Editing a nanobody against the CRISPR protein Cmr5

The target is the CRISPR type III-B/RAMP module-associated protein Cmr5: MSKLAELFENEAIKDFGKALRRALRIGEDYSSLVELEYVESKEQFVEAIKRFLRRYETLAKKGYKGKPLTRPKETSLVELMRLVDEYGVKLVRSALISYTLVKGGEENE

The starting binder is a 126-residue nanobody (VHH): QVQLQESGGGLVQAGGSLRLSCAASGNIDDILIIGWYRQAPGKERELVASIFSFWSSNYADSVKGRFTISRDNAKNTVYLQMNSLKPEDTAVYYCAALRFTNLKSVRPTPSEMDYWGQGTQVTVSS

Modelled complex:
């Protein structure tokens, strides 16, 4: 199995990918995906994730159809940092972007 | 460099309350977690409560329901409200901070923390 395929099945990639997808579809947050596409270092990746989480907190509090949005788990953030150390930034960003764009319609909540 | 300054410690009777403050200064943009740890005489430092920059707080089981951690982002200050204090809460309380890039667990051990304050004594009398 390719490294990208392994990442695509990782629970932290799914958790953050779902959050990115909610931000895109509900909040029109195209900026988070653009920022991720251009990260080349762990420091840039961290900054992109920090900016995403700040935007997401605002959106999550505002909610959708009367419900607050599900936030990514802290355990997923821990795992995401580990994946960056193990696989490198470029593979992790590709997995996140691919999950956000490809899996968008199948996981209703 | 990050500097952490604790305040609010002191002597209090059992059942009483104290509020600790931890003011953070310096290069704090990269800080993800600020937490309170305590060390009783002859014991190791242990997590009391921590707060993530964006959304969640964690508590040791022995303080759940009695202690509340909170944050004032405008002042870069984290508070620990300690209610229903017990003699076993007597310890030196330390503020500690962890950078985003060094996150390895949701309940960081003392050895994982990047920056430490000097500590403030809390003494709870019977």

The site on the target is mostly helical. One stretch runs from Lys42 to Glu57 and includes the nonpolar Val46, Ile49 and Leu53. Another runs from Glu74 to Asp85 and includes Leu77, Val78 and Met81, with the loop residues Arg71, Pro72 and Lys73 just before it. Residues are numbered sequentially along each chain, so the nanobody's positions do not follow an antibody numbering scheme.

At the start, the binder's CDR1 hydrogen bonds to target Lys50 through the backbone of Asp29 and touches Leu77 with Leu32. CDR2 places Phe52, Phe54, Trp55 and Ser56 around target Leu53, Arg54, the loop and Glu74. CDR3 spreads Phe100, Thr101, Leu103 and Val106 across both helical stretches.

All structures and outcomes here are computed predictions, and none has been tested by experiment. Each trial makes an edit to the working design, meaning the best design so far, and is compared with it.

1. W55F, in CDR2, is predicted to stabilize the complex. The binder's Trp55 rests against target Leu53, Arg71 and Pro72 and hydrogen bonds to the Pro72 backbone. Phenylalanine gives up that bond and keeps Leu53, while its other contacts shift to Lys73, Glu74 and Leu77. The smaller ring probably fits better between the two target leucines, and burying nonpolar surface there may outweigh the lost hydrogen bond. W55F enters the working design.

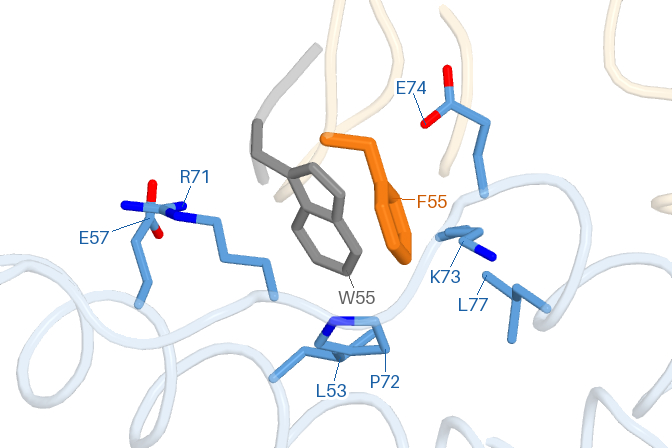
W55F is shown with the old side chain in gray, the new one in orange and target residues in blue, including Leu53, Pro72, Lys73, Glu74 and Leu77. Throughout, dashed lines are the polar contacts of just the one model drawn; a bond that most other predictions lack is treated as absent in the text.

2. With N58K, also in CDR2, the prediction is a more stable complex. The binder's Asn58 only grazes target Glu74, whereas the longer, positively charged lysine forms a salt bridge with it. Elsewhere, binder Leu32 loses its contact with target Leu77. The new charge pair is the likely source of the gain, since it gives an acidic target residue a complementary partner. N58K is carried forward.

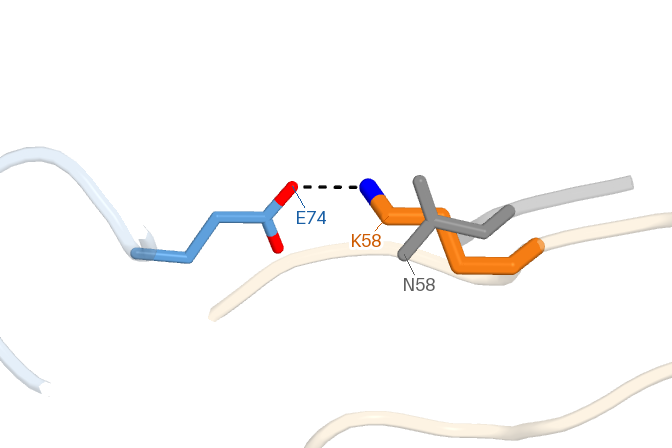
N58K is shown beside target Glu74.

3. F55H is predicted to destabilize the complex severely. The binder's Phe55 lies against target Leu53, Lys73, Glu74 and Leu77, but with histidine the nanobody has no reliable placement, so there are no new contacts to interpret. Histidine is aromatic too, yet its ring is smaller and much more polar, which plausibly makes it a poor neighbor for the leucines. Phe55 stays.

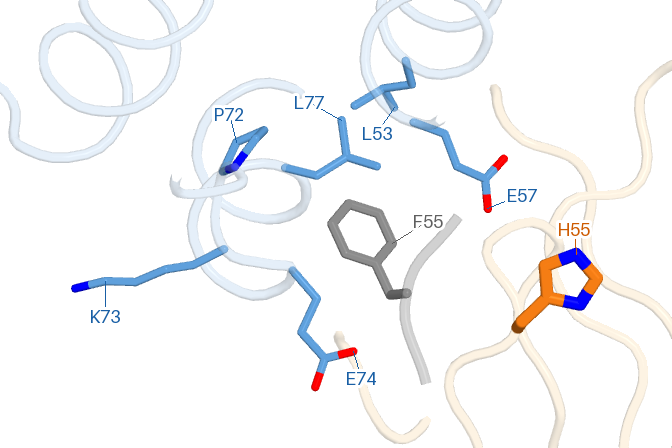
The F55H variant is laid onto the earlier design's pose, near target Leu53, Lys73, Glu74 and Leu77.

4. F55Q brings a large predicted loss of stability. Glutamine replaces the binder's ring with a flexible chain ending in a polar amide, and the model cannot settle on a binding arrangement. An amide generally needs hydrogen-bond partners to make up for leaving water, and the side chains of target Leu53 and Leu77 offer none. The edit is dropped.

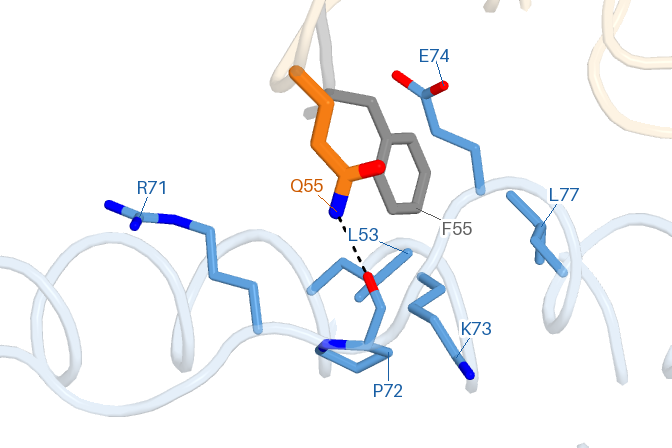
Target Leu53, Lys73, Glu74 and Leu77 are drawn around F55Q.

5. L103F, in CDR3, is expected to destabilize the complex greatly. In the working design, the binder's Leu103 sits on a nonpolar patch formed by target Leu77, Val78 and Met81. Phenylalanine is also hydrophobic, but the variant has no dependable pose. Its larger, rigid ring may not fit the space that a branched leucine fills. Leu103 is retained.

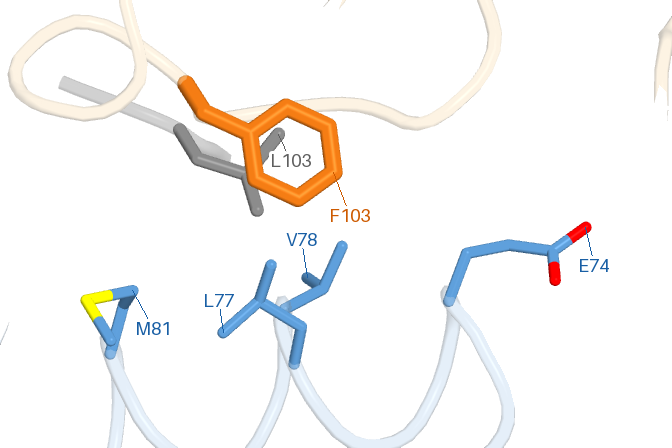
L103F appears with target Leu77, Val78 and Met81.

6. For F55L, the predicted complex is far less stable. Leucine keeps binder position 55 nonpolar, yet the placement of the nanobody again becomes uncertain. Polarity alone therefore cannot account for the results at this position. The contact with target Leu53, Lys73, Glu74 and Leu77 seems to depend on the breadth and flatness of the ring as well. The working design keeps Phe55.

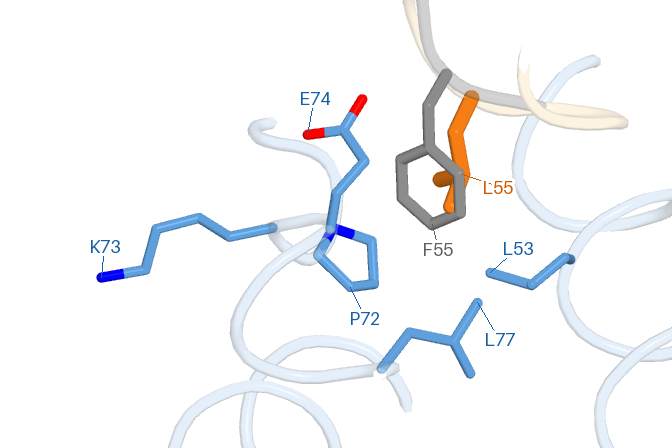
F55L is shown among target Leu53, Pro72, Lys73, Glu74 and Leu77.

7. T101N, in CDR3, leaves predicted stability about the same. The binder's Thr101 hydrogen bonds through its backbone to target Lys42 and touches Val46. Asparagine preserves the hydrogen bond, as a side-chain change often can when the bond belongs to the backbone, but loses the Val46 contact. That light contact apparently contributes little. With no clear gain, the edit is not adopted.

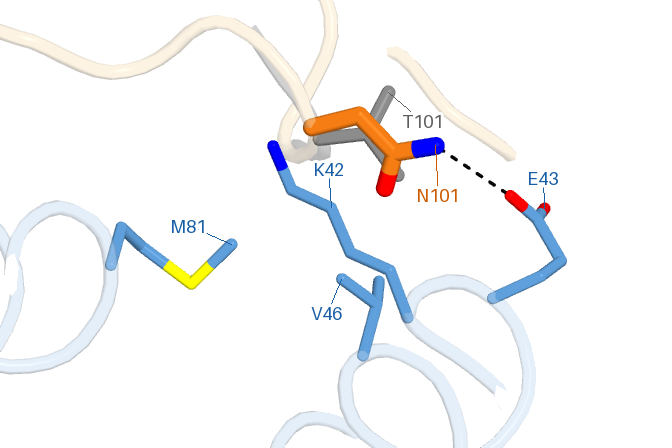
T101N is shown near target Lys42, Glu43 and Val46.

8. A sharp predicted destabilization follows from L103M. Methionine is close to leucine in size and also nonpolar, but the variant yields no trustworthy pose to set against the contacts of binder Leu103 with target Leu77, Val78 and Met81. Taken with L103F, this suggests that the patch favors leucine's compact, branched shape over either a ring or a flexible chain. Leu103 remains.

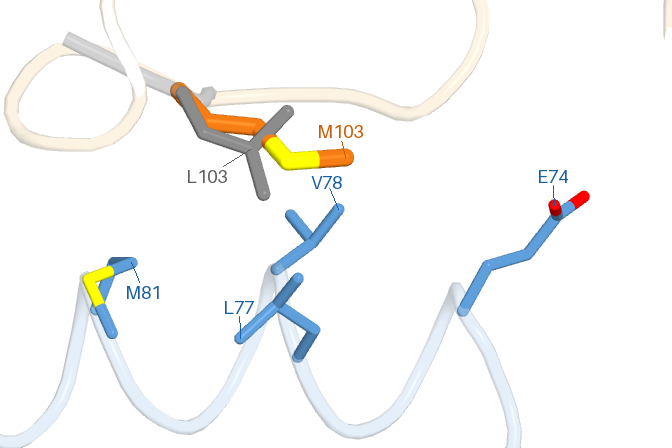
Target Leu77, Val78 and Met81 are drawn with L103M.

9. F54L, in CDR2, is predicted to make the complex much less stable. The binder's Phe54 lies against target Lys50, Leu53 and Arg54, and its backbone hydrogen bonds to Arg71. With leucine, the binding geometry is unresolved. An aromatic face can cover the long carbon stems of lysine and arginine and interact favorably with their charges, which leucine may be unable to reproduce. Phe54 is kept.

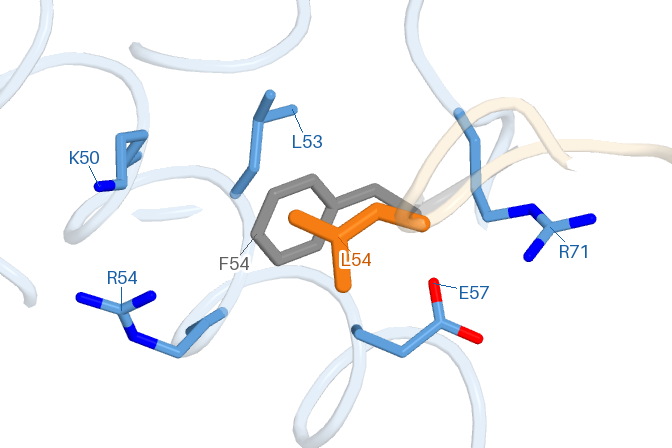
F54L is shown with target Lys50, Leu53, Arg54 and Arg71.

10. The CDR2 edit F52M stabilizes the complex in the prediction. The binder's Phe52 touches target Glu74 and Leu77, while methionine touches only Glu74. Two other interactions disappear: the salt bridge from binder Asp30 to target Lys50, and the backbone hydrogen bond from binder Phe54 to target Arg71. These losses do not explain the improvement. A flexible side chain might let the neighboring residues settle more comfortably, but that is conjecture. F52M joins the working design.

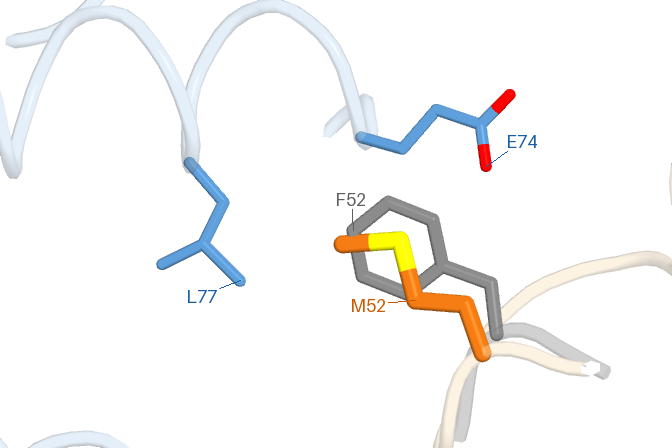
F52M appears beside target Glu74 and Leu77.

11. F100M, in CDR3, makes little difference to predicted stability. The binder's Phe100 contacts target Val46, Lys50, Leu77 and Met81. Methionine keeps Val46 and Leu77, gives up Lys50 and Met81, and reaches Ile49, while binder Leu32 regains its contact with Leu77. One set of largely nonpolar contacts seems to substitute for another, so a ring does not appear essential here. The working design stays with Phe100.

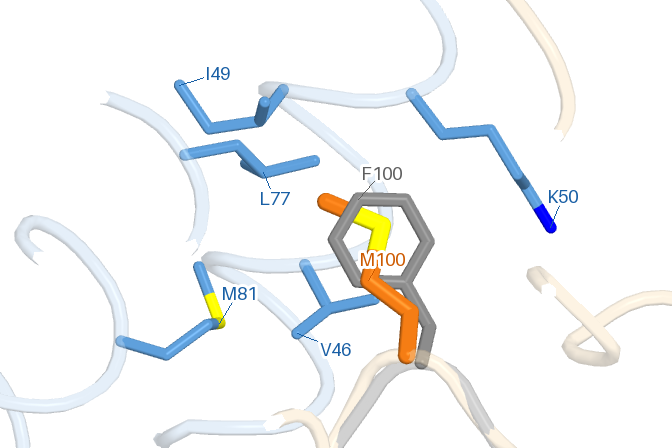
F100M is shown among target Val46, Ile49, Lys50, Leu77 and Met81.

12. T101I is predicted to stabilize the complex. In the current working design, the binder's Thr101 touches target Lys42, Glu43 and Val46 and retains its backbone hydrogen bond to Lys42. Isoleucine has the same partners, so their identity does not explain the gain. It branches like threonine but has an ethyl group in place of the hydroxyl, and may bury more nonpolar surface against Val46 and the stems of the charged residues. That reading is consistent with polar asparagine bringing no benefit. T101I is carried forward.

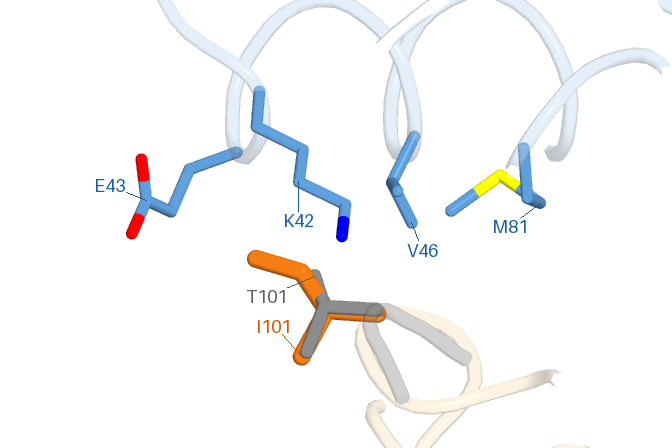
T101I is shown against target Lys42, Glu43 and Val46.

13. With S105W, in CDR3, the complex is predicted to be destabilized. The binder's Ser105 makes only glancing contact with target Val78, and tryptophan does no more despite its size. The contacts offer no clear cause for the decline. A bulky ring that finds no pocket may remain exposed or disturb the loop that carries binder Leu103 and Val106. Ser105 stays.

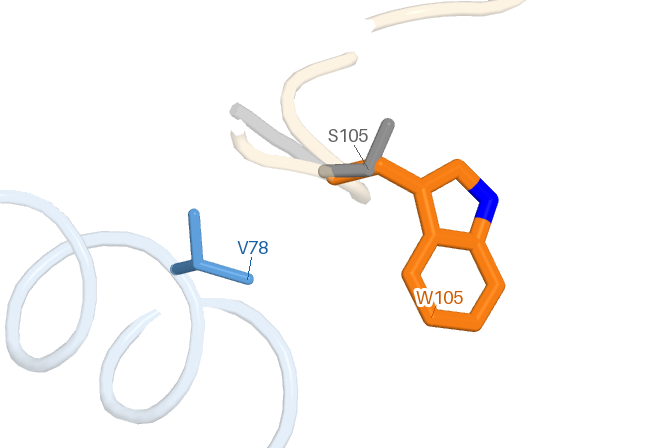
S105W is drawn near target Val78.

14. Predicted stability is essentially unchanged by F55Y. At this stage, the binder's Phe55 contacts target Lys73, Glu74 and Leu77. Tyrosine keeps Lys73 and Glu74, loses Leu77 and adds a hydrogen bond to the Pro72 backbone. The new bond may roughly offset the lost packing, and the tolerance for tyrosine supports a preference for a six-membered aromatic ring. The edit is not taken up.

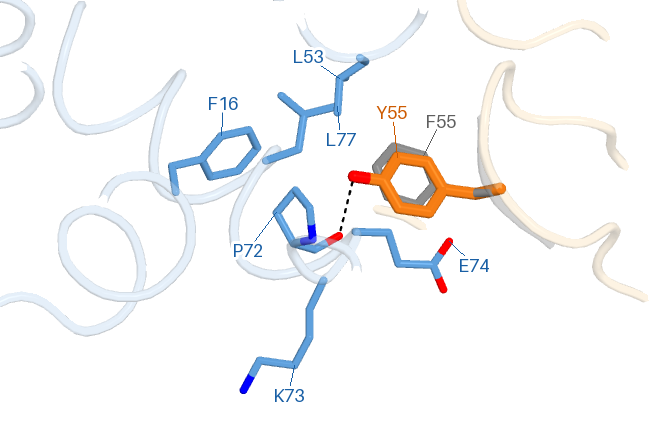
F55Y is shown with target Pro72, Lys73, Glu74 and Leu77.

15. F100H lowers the predicted stability of the complex. The binder's Phe100 now rests on target Val46, Lys50 and Leu77. Histidine keeps Val46 and Lys50 and hydrogen bonds to Glu43 and Lys50, but leaves Leu77. In addition, binder Ile101 loses its contact with Val46, and binder Asp30 comes close to the similarly charged target Glu43. The new hydrogen bonds apparently cannot repay the lost packing and the possible repulsion. Methionine, which was tolerated, is nonpolar and kept Leu77. Phe100 is retained.

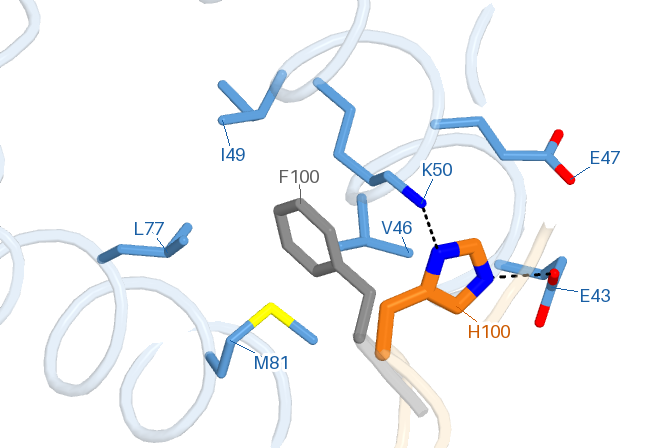
Target Glu43, Val46, Lys50 and Leu77 are drawn around F100H.

16. F55M is predicted to destabilize the complex. Where the binder's Phe55 contacts target Lys73, Glu74 and Leu77, methionine holds on to Glu74 alone. Neighboring binder Ser56 gains backbone and side-chain hydrogen bonds to Glu74, but these do not appear to compensate. As with leucine, a nonpolar side chain without a ring falls short here, probably because it covers this surface less well. The edit is dropped.

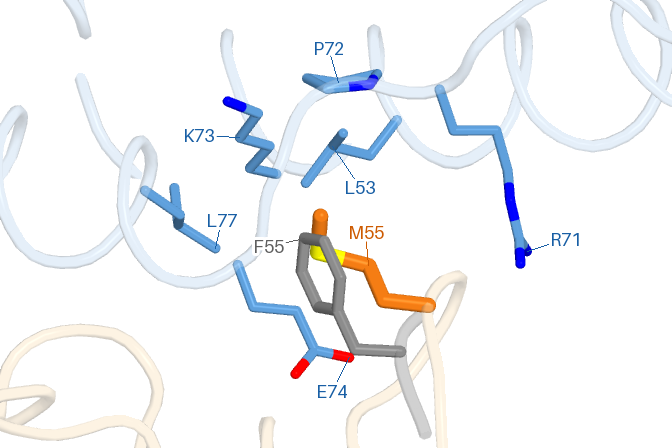
F55M is shown near target Lys73, Glu74 and Leu77.

The best design overall carries F52M+W55F+N58K+T101I. It is predicted to form a far more stable complex than the starting nanobody, and its interface is modelled with confidence.

Its sequence is: QVQLQESGGGLVQAGGSLRLSCAASGNIDDILIIGWYRQAPGKERELVASIMSFFSSKYADSVKGRFTISRDNAKNTVYLQMNSLKPEDTAVYYCAALRFINLKSVRPTPSEMDYWGQGTQVTVSS

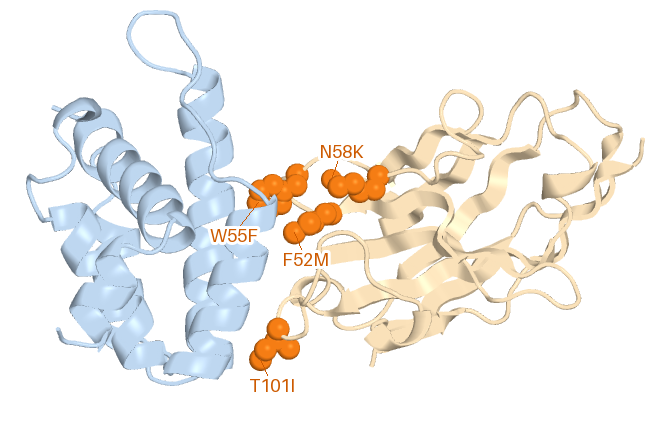
The whole final complex is shown with the target in pale blue, the binder in pale orange and the side chains that differ from the start as orange spheres.

The predictions favor a binder that covers the nonpolar surface around target Val46, Leu53, Leu77, Val78 and Met81 with side chains of well-matched shape. Binder position 55 does best with phenylalanine or tyrosine beside target Lys73 and Glu74. Phe54, over target Lys50, Leu53 and Arg54, and Leu103, over Leu77, Val78 and Met81, tolerated none of the replacements tried. Position 100 accepts phenylalanine or methionine against Val46 and Leu77. Isoleucine is favored at 101, and methionine at 52, although the reason for the latter is unclear.

Around this core, the predictions favor a lysine at binder position 58 to pair with target Glu74. In the final model, binder Val106 also touches Glu74 and Thr75, the Ile101 backbone bonds to Lys42, and Asp29 forms salt bridges with Lys50 and Arg54. Both Asp29 and Asp30 lie near the negatively charged target Glu47, a possible source of repulsion that no trial addresses.

The predictions argue against histidine at binder positions 55 and 100, against giving up the aromatic ring at 54 or 55, against swapping Leu103 for other hydrophobic shapes, and against tryptophan's bulk at 105. On this target, extra hydrogen bonds bring no predicted gain when they come at the expense of nonpolar packing.